# Swapping side chains on a nanobody against a MarR-type protein

The target is the HTH marR-type domain-containing protein from Thermofilum sp. NZ13.

Target sequence: MASVSGEGEGGGAEELWFMERRHILVLLYLYREGMAIKSELRSLLKGDSIYVERVIMDLEERGLVREKQAGRRTRIFTLTDKGREVAELLDKLARKMAGEASQ

Starting nanobody, numbered sequentially: QVQLVESGGGSVQAGGSLRLSCAASGNTDSIYTYGWFRQAPGKEREGVAALRTVNGRTYYADSVKGRFTVSLDNAKNTVYLQMNSLKPEDTALYYCAAATPFIFGNPLLPSVYDYWGQGTQVTVSA

Structure prediction before any mutation:
Amino acid sequence: MASVSGEGEGGGAEELWFMERRHILVLLYLYREGMAIKSELRSLLKGDSIYVERVIMDLEERGLVREKQAGRRTRIFTLTDKGREVAELLDKLARKMAGEASQ
Amino acid sequence: QVQLVESGGGSVQAGGSLRLSCAASGNTDSIYTYGWFRQAPGKEREGVAALRTVNGRTYYADSVKGRFTVSLDNAKNTVYLQMNSLKPEDTALYYCAAATPFIFGNPLLPSVYDYWGQGTQVTVSA
């Protein structure tokens, strides 16, 4: 693309600026593992409960992750269709940065 | 920093069992994956088993599936490899390894691990 797919100038990159290391970890973890419960995400993020909730909220607000209540105390998280597409691109990018740079 | 110390190696006859232990110390909360590897004389180091700390999921080389079991005692920061139905082909120096980055690729590849133990010898006689 000659420019980002947006209709105006500077439209592509700002969509990514919310994304920190922990957002990327969650997206890639869900892409590889399929789903996670809340306790797995706490362990993955090595963070307190409030911080974990903020990361999840950021991803849900952008339509990348969805939650399903499974019983009284179990919250299940999965990628949306959009989230899977984004995670696949992140996975390809990560592989390029790690492997294809050797060319 | 993470330190890993293996124990439990020894000599056993084919068909026997051994249980290896790997005690982890230091910054163990940072570990996302434990792996067991082995190296026989004249061969390259190969992955045997791995365990993800986040969800407890395990991975095994085809050559050991059904015979070996990897497990973790989080309270003791100790990972185990239970080896049953041992064969002479299992003779090798066995290493414990730990990865602090989350491994998104194959956890049986030695190149993705940051920390290594010094190894414990397993010898299986016919």

Every structure and outcome here is computed, with nothing measured in a laboratory.

## 1. Y32F+G105S

Q: What happens when Y32F+G105S removes a hydroxyl from the binder's CDR1 and adds one to CDR3?

A: The mutant is predicted to bind worse. Binder Tyr32 lies against target Leu44 and Lys46 and hydrogen-bonds to the Leu44 backbone, while Gly105 grazes target Arg32. Phenylalanine cannot make that bond, but the mutant's placement is uncertain and either swap could be responsible.

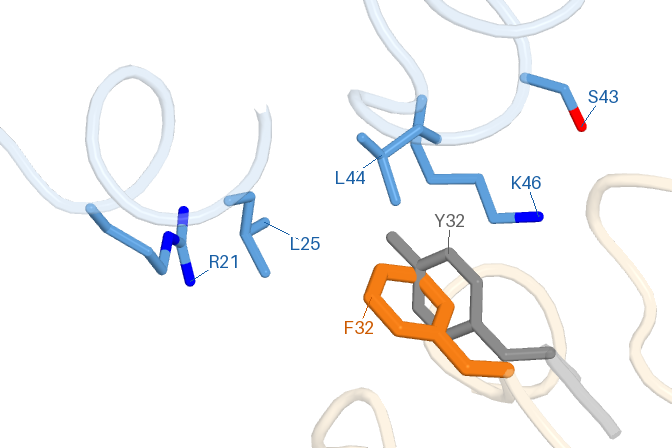
Y32F near target Leu44 and Lys46, with the old side chain gray, the new one orange and target residues blue. In every panel, a dashed line is a polar contact in that particular model; the text goes by what most predictions agree on, which may be fewer bonds.

## 2. Y32P+Y59F

Q: How does proline fare at the same position, in Y32P+Y59F?

A: The pair is predicted to diminish binding, leaving no reliable pose. Proline removes Tyr32's ring and hydroxyl and constrains the backbone. Binder Tyr59 only brushes target Glu33, so position 32 is the likelier cause, though unproven.

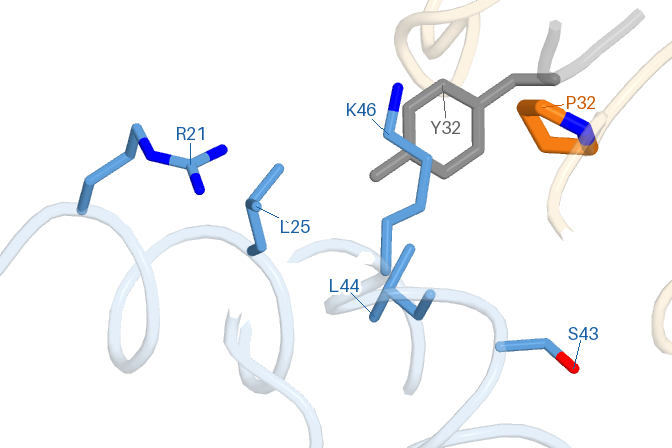
Y32P beside target Ser43, Leu44 and Lys46.

## 3. F104K

Q: What does a positive charge in CDR3 do, with F104K?

A: This swap is predicted to be harmful. Binder Phe104 rests on target Leu25 and Leu28, and its backbone hydrogen-bonds to target Arg32. Lysine cannot be placed confidently; its charge probably suits neither the leucines nor the arginine.

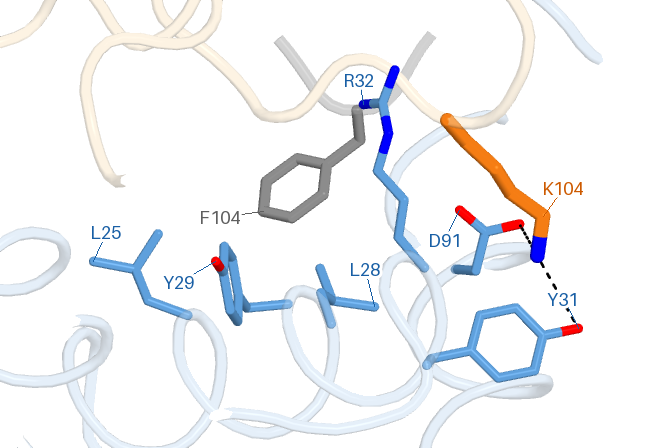
F104K among target Leu25, Leu28 and Arg32.

## 4. V54I

Q: Does the single extra carbon of V54I matter?

A: It is predicted to destabilize the complex. Val54, in CDR2, nestles among target Tyr29, Glu40, Ser43 and Leu44. The mutant has no dependable pose, but the result suggests little spare room there.

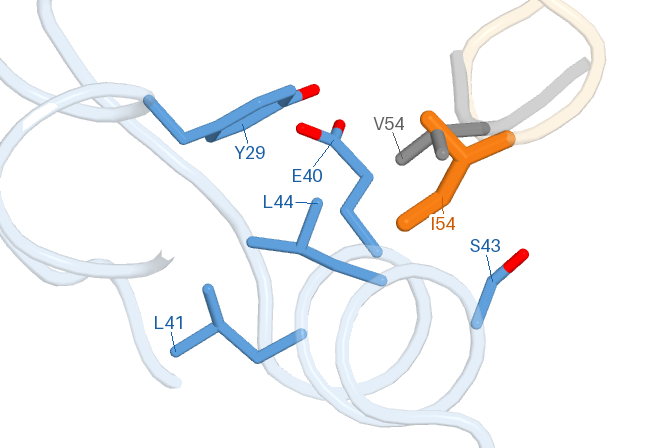
V54I laid onto the earlier pose, near target Tyr29, Glu40, Ser43 and Leu44.

## 5. D29Y+R52G

Q: What follows when D29Y+R52G removes two binder charges?

A: The mutant is predicted to bind far better and becomes the incumbent. Binder Asp29 hydrogen-bonds through its backbone to target Lys46, which the new tyrosine only skims. Binder Arg52 forms a salt bridge with target Glu33 but sits close to the like-charged target Arg32; glycine gives up both.

Binder Phe102 gains contact with target Leu25 and Arg32, and the backbone bond to Arg32 shifts from binder Phe104 to Ile103. Relief of repulsion may let CDR3 settle, although neither swap is tested alone.

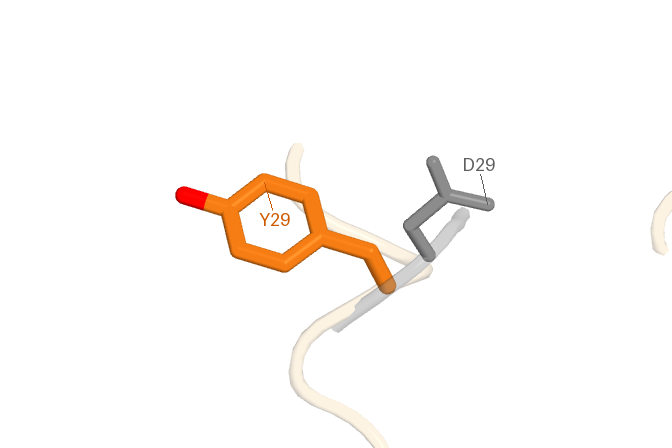
D29Y, with no target residue close enough to draw.

## 6. V54W+Y59Q

Q: How does CDR2 respond to gaining one aromatic side chain and losing another in V54W+Y59Q?

A: Binding is predicted to diminish sharply, and the pose becomes uncertain. Tryptophan plausibly overfills Val54's niche, consistent with the isoleucine result. Replacing binder Tyr59, which lightly touches target Arg32 and Glu33, may contribute.

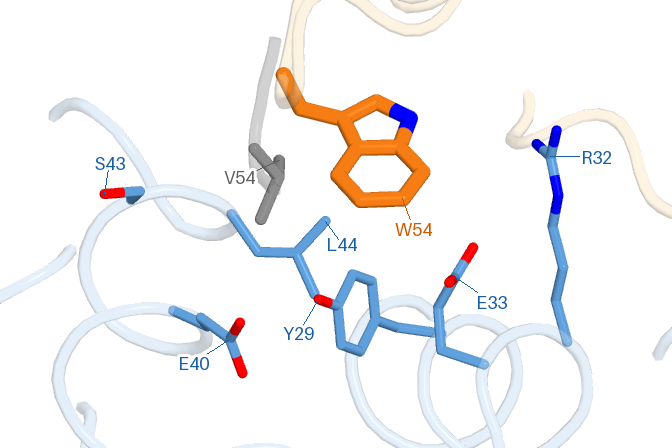
V54W against target Tyr29, Glu40, Ser43 and Leu44.

## 7. I103K

Q: Binder Ile103 bonds through its backbone, so does the side-chain swap I103K register?

A: It is predicted to be very harmful. The hydrogen bond to target Arg32 fades to a glancing contact, and binder Phe102 loses target Leu44. Binder Thr33 picks up a bond to Arg32, apparently without compensating. Repulsion between lysine and arginine may displace the loop.

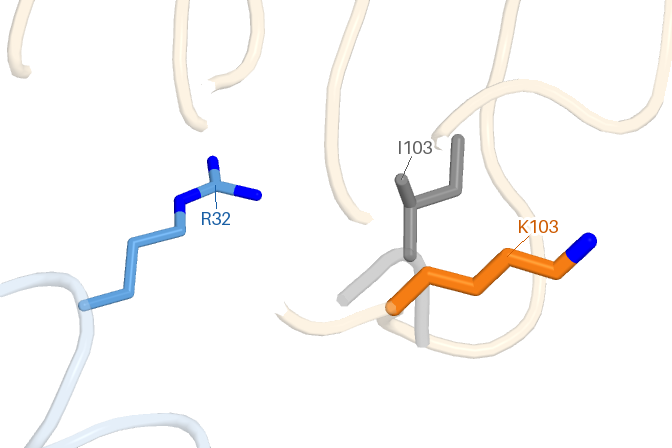
I103K next to target Arg32.

## 8. F104M

Q: What comes of trading a ring for a flexible chain with F104M?

A: The swap is predicted to boost binding and is carried forward. In the incumbent, Phe104 leans on target Leu28 alone; methionine keeps that contact and also reaches target Arg32 and Asp91. Flexible like lysine but uncharged, it probably follows this mixed surface more closely than a rigid ring.

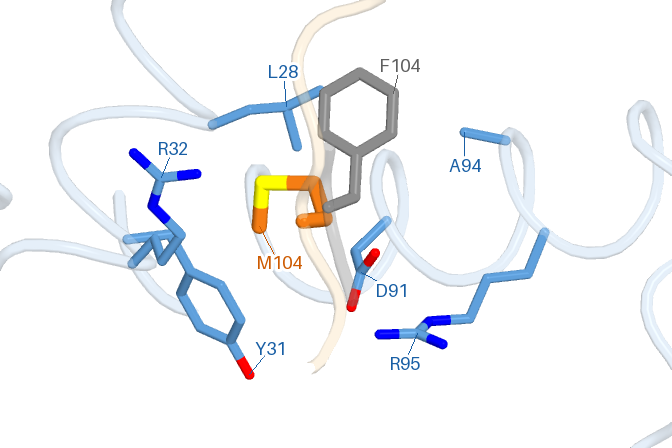
F104M near target Leu28, Arg32 and Asp91.

## 9. I31Q+F102D

Q: Suppose I31Q+F102D makes two hydrophobic binder residues polar?

A: This is predicted to destabilize the complex severely, with no trustworthy pose. Ile31 merely grazes target Lys46, whereas Phe102 contacts target Leu25, Leu28, Tyr29, Arg32 and Leu44. Burying a carboxylate in that largely greasy pocket is probably the greater cost.

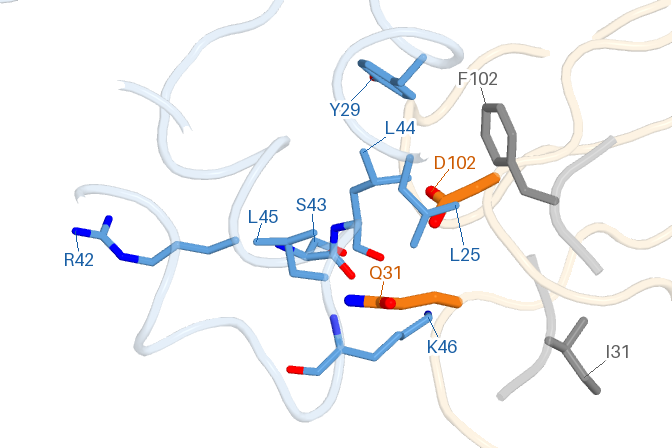
I31Q+F102D laid onto the earlier pose, with target Leu25, Tyr29, Leu44 and Lys46.

## 10. R57Q+F102W

Q: What about a neutral residue at 57 and a larger ring at 102, in R57Q+F102W?

A: The mutant is predicted to bind worse. Binder Arg57's salt bridge to target Glu33 dwindles to a faint touch with glutamine. Tryptophan retains Phe102's partners except target Leu25. Either loss could explain the decline.

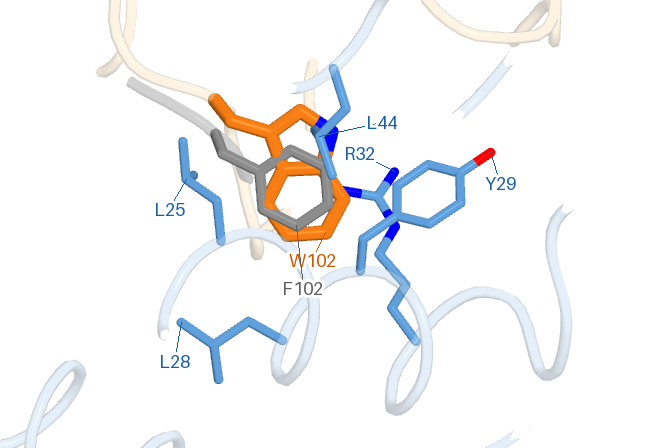
F102W among target Leu25, Leu28, Tyr29, Arg32 and Leu44.

## 11. T53I+L109W

Q: Does T53I+L109W, outside the main contacts, change anything?

A: The pair is predicted to be strongly harmful, and the binder's placement becomes unclear. Binder Thr53 scarcely meets target Ser43 and Lys46, and Leu109 has no consistent target partner. The contacts do not explain this result.

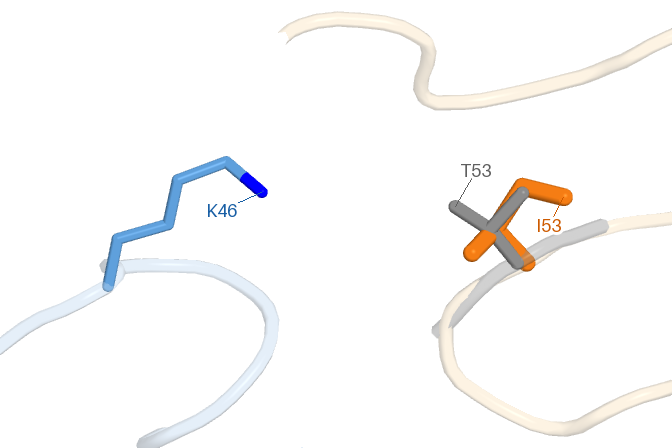
T53I near target Lys46.

## 12. Y29L+N55D

Q: How does the binder fare with Y29L+N55D?

A: It is predicted to bind far worse, without a settled pose. In the incumbent, binder Tyr29 hydrogen-bonds through its backbone to target Lys46. Binder Asn55 hydrogen-bonds to target Tyr29 and Glu33 and lies against target Glu40. Aspartate would put a negative charge between two glutamates, a plausible penalty, though the leucine may share the blame.

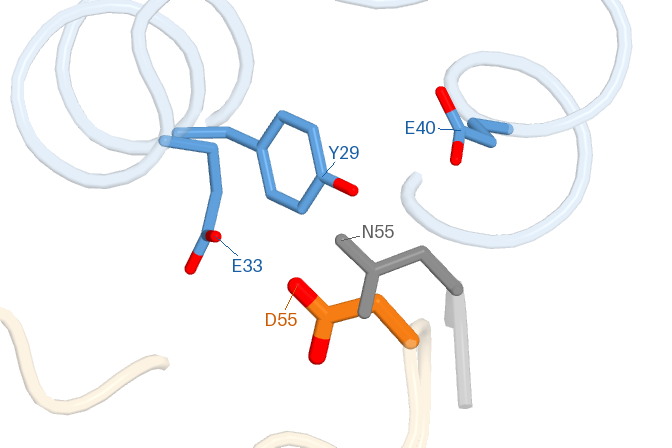
N55D beside target Tyr29, Glu33 and Glu40.

## 13. Y32Q+G105D

Q: What do an amide in CDR1 and an acid in CDR3 bring, in Y32Q+G105D?

A: Together they are predicted to diminish binding greatly, and no reliable pose emerges. Glutamine can hydrogen-bond but lacks the ring that Tyr32 lays against target Leu44 and Lys46. Binder Gly105 brushes target Arg95, so aspartate might attract it, but could also strain the loop.

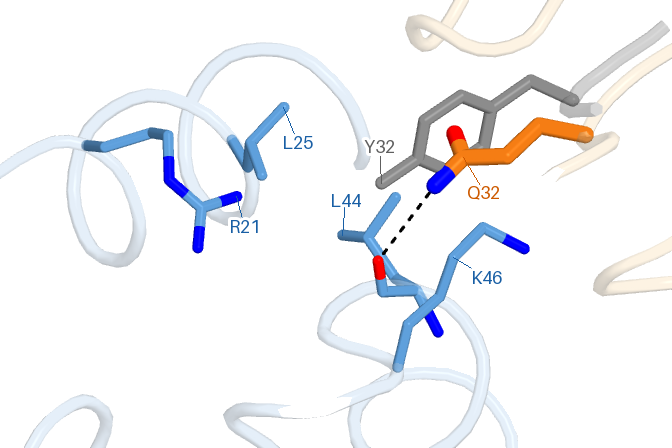
Y32Q near target Leu44 and Lys46.

## 14. R57V+M104F

Q: What if R57V+M104F shortens binder residue 57 and restores the original ring at 104?

A: The complex is predicted to be heavily destabilized, its geometry uncertain. Valine cannot form Arg57's salt bridge to target Glu33, and phenylalanine probably surrenders methionine's reach to target Arg32 and Asp91.

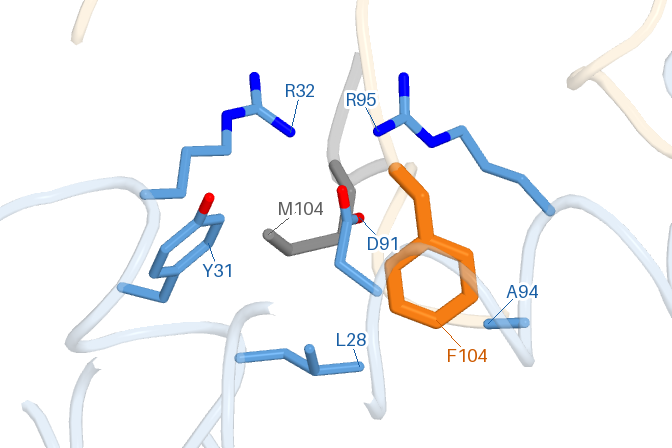
M104F near target Leu28, Arg32 and Asp91.

## 15. I31M+Y32K

Q: How do the neighboring CDR1 swaps I31M+Y32K play out?

A: They are predicted to be highly harmful, with no convincing pose. Binder Ile31 hardly touches target Lys46, while lysine at 32 would replace a well-seated ring with a like charge beside that residue. Every mutant lacking Tyr32 so far fares worse, though each carries a second swap.

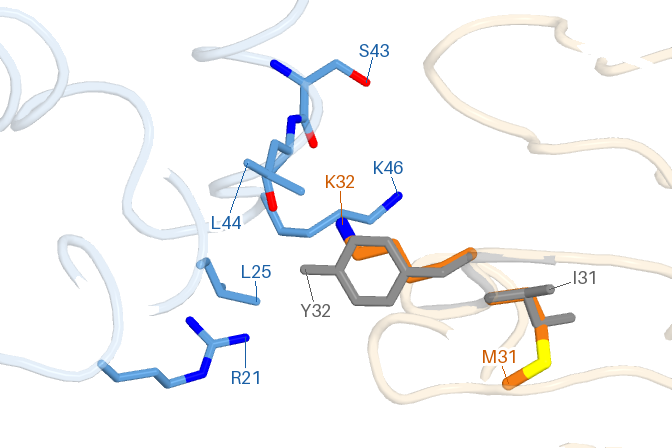
I31M+Y32K laid onto the earlier pose, near target Leu44 and Lys46.

## 16. I31V+M104L

Q: What is the effect of I31V+M104L, which keeps both binder positions hydrophobic?

A: The pair is predicted to be harmless, with no clear gain, so the incumbent stays. Valine grazes target Lys46 as isoleucine does. Leucine keeps target Leu28 but loses Arg32 and Asp91, suggesting that methionine's advantage over phenylalanine owes more to shape than to those extra contacts.

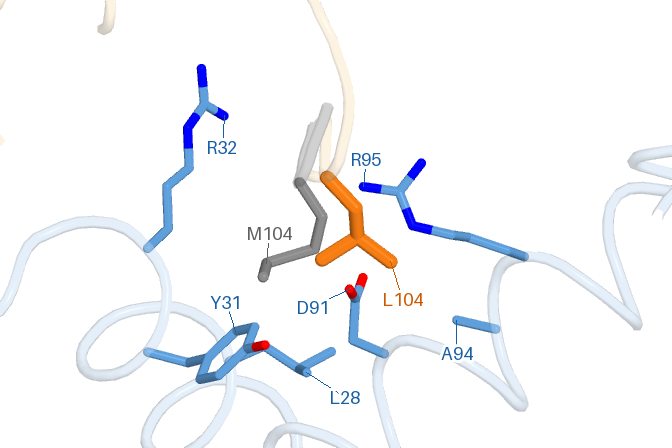
M104L beside target Leu28, Arg32 and Asp91.

## 17. A99G+P101T

Q: What happens when A99G+P101T loosens the CDR3 backbone?

A: The mutant is predicted to stabilize the complex and becomes the incumbent. Neither position holds a lasting target contact before or after, so direct contacts offer no explanation. Added freedom might help the loop seat nearby binder Phe102.

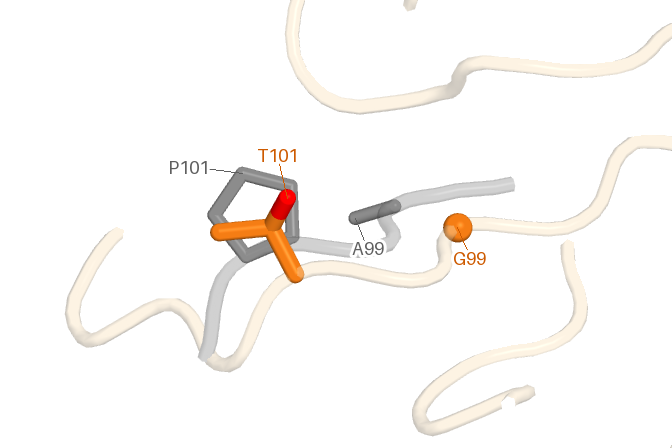
A99G+P101T, with no target residue near enough to show.

## 18. R57A+M104F

Q: With that altered loop, how does R57A+M104F fare?

A: It is predicted to bind much worse. Alanine reduces Arg57's salt bridge with target Glu33 to a passing touch. Binder Met104 now contacts target Leu28 and Arg32, whereas phenylalanine keeps only Leu28. Both swaps plausibly contribute.

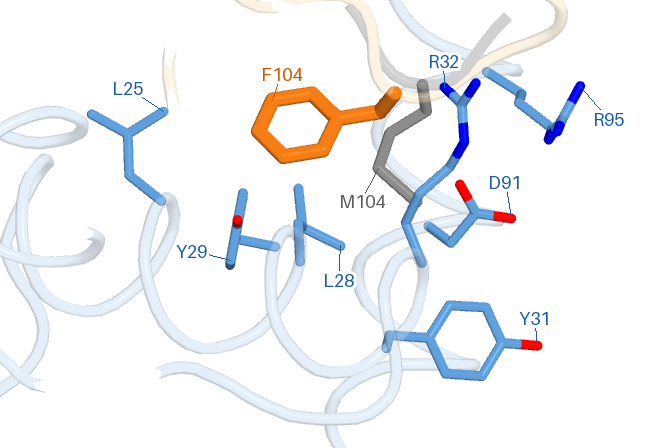
M104F among target Leu25, Leu28 and Arg32.

## What this target wants from a binder

The best design carries D29Y+R52G+A99G+P101T+F104M and is predicted to bind far better than the start, with a confidently modelled interface.

Final sequence: QVQLVESGGGSVQAGGSLRLSCAASGNTYSIYTYGWFRQAPGKEREGVAALGTVNGRTYYADSVKGRFTVSLDNAKNTVYLQMNSLKPEDTALYYCAAGTTFIMGNPLLPSVYDYWGQGTQVTVSA

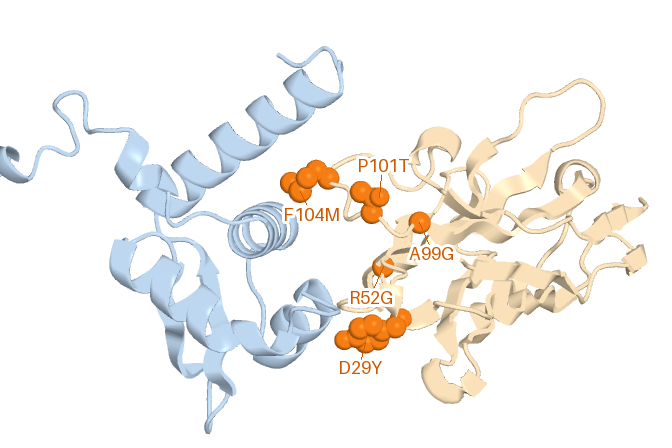
The final complex, with the target pale blue, the binder pale orange and side chains that differ from the start as orange spheres.

In CDR3, the predictions favor phenylalanine at 102 in the target's leucine-rich pocket, Ile103 with its backbone bonded to target Arg32, and a nonaromatic hydrophobic residue at 104. In CDR2, they favor compact Val54, neutral hydrogen-bonding Asn55, and Arg57 paired with target Glu33. In CDR1, they favor Tyr32's ring and hydroxyl against target Leu44, with binder Tyr29 and Ile31 bonding to target Lys46. Gly52, Gly99 and Thr101 may help indirectly.

The predictions argue against positive charge close to target Arg32, extra bulk at binder position 54, acids at 55 or 102, and giving up Tyr32 or Arg57. Only the preferences at 54, 103 and 104 rest on single swaps; the others are inferred from pairs.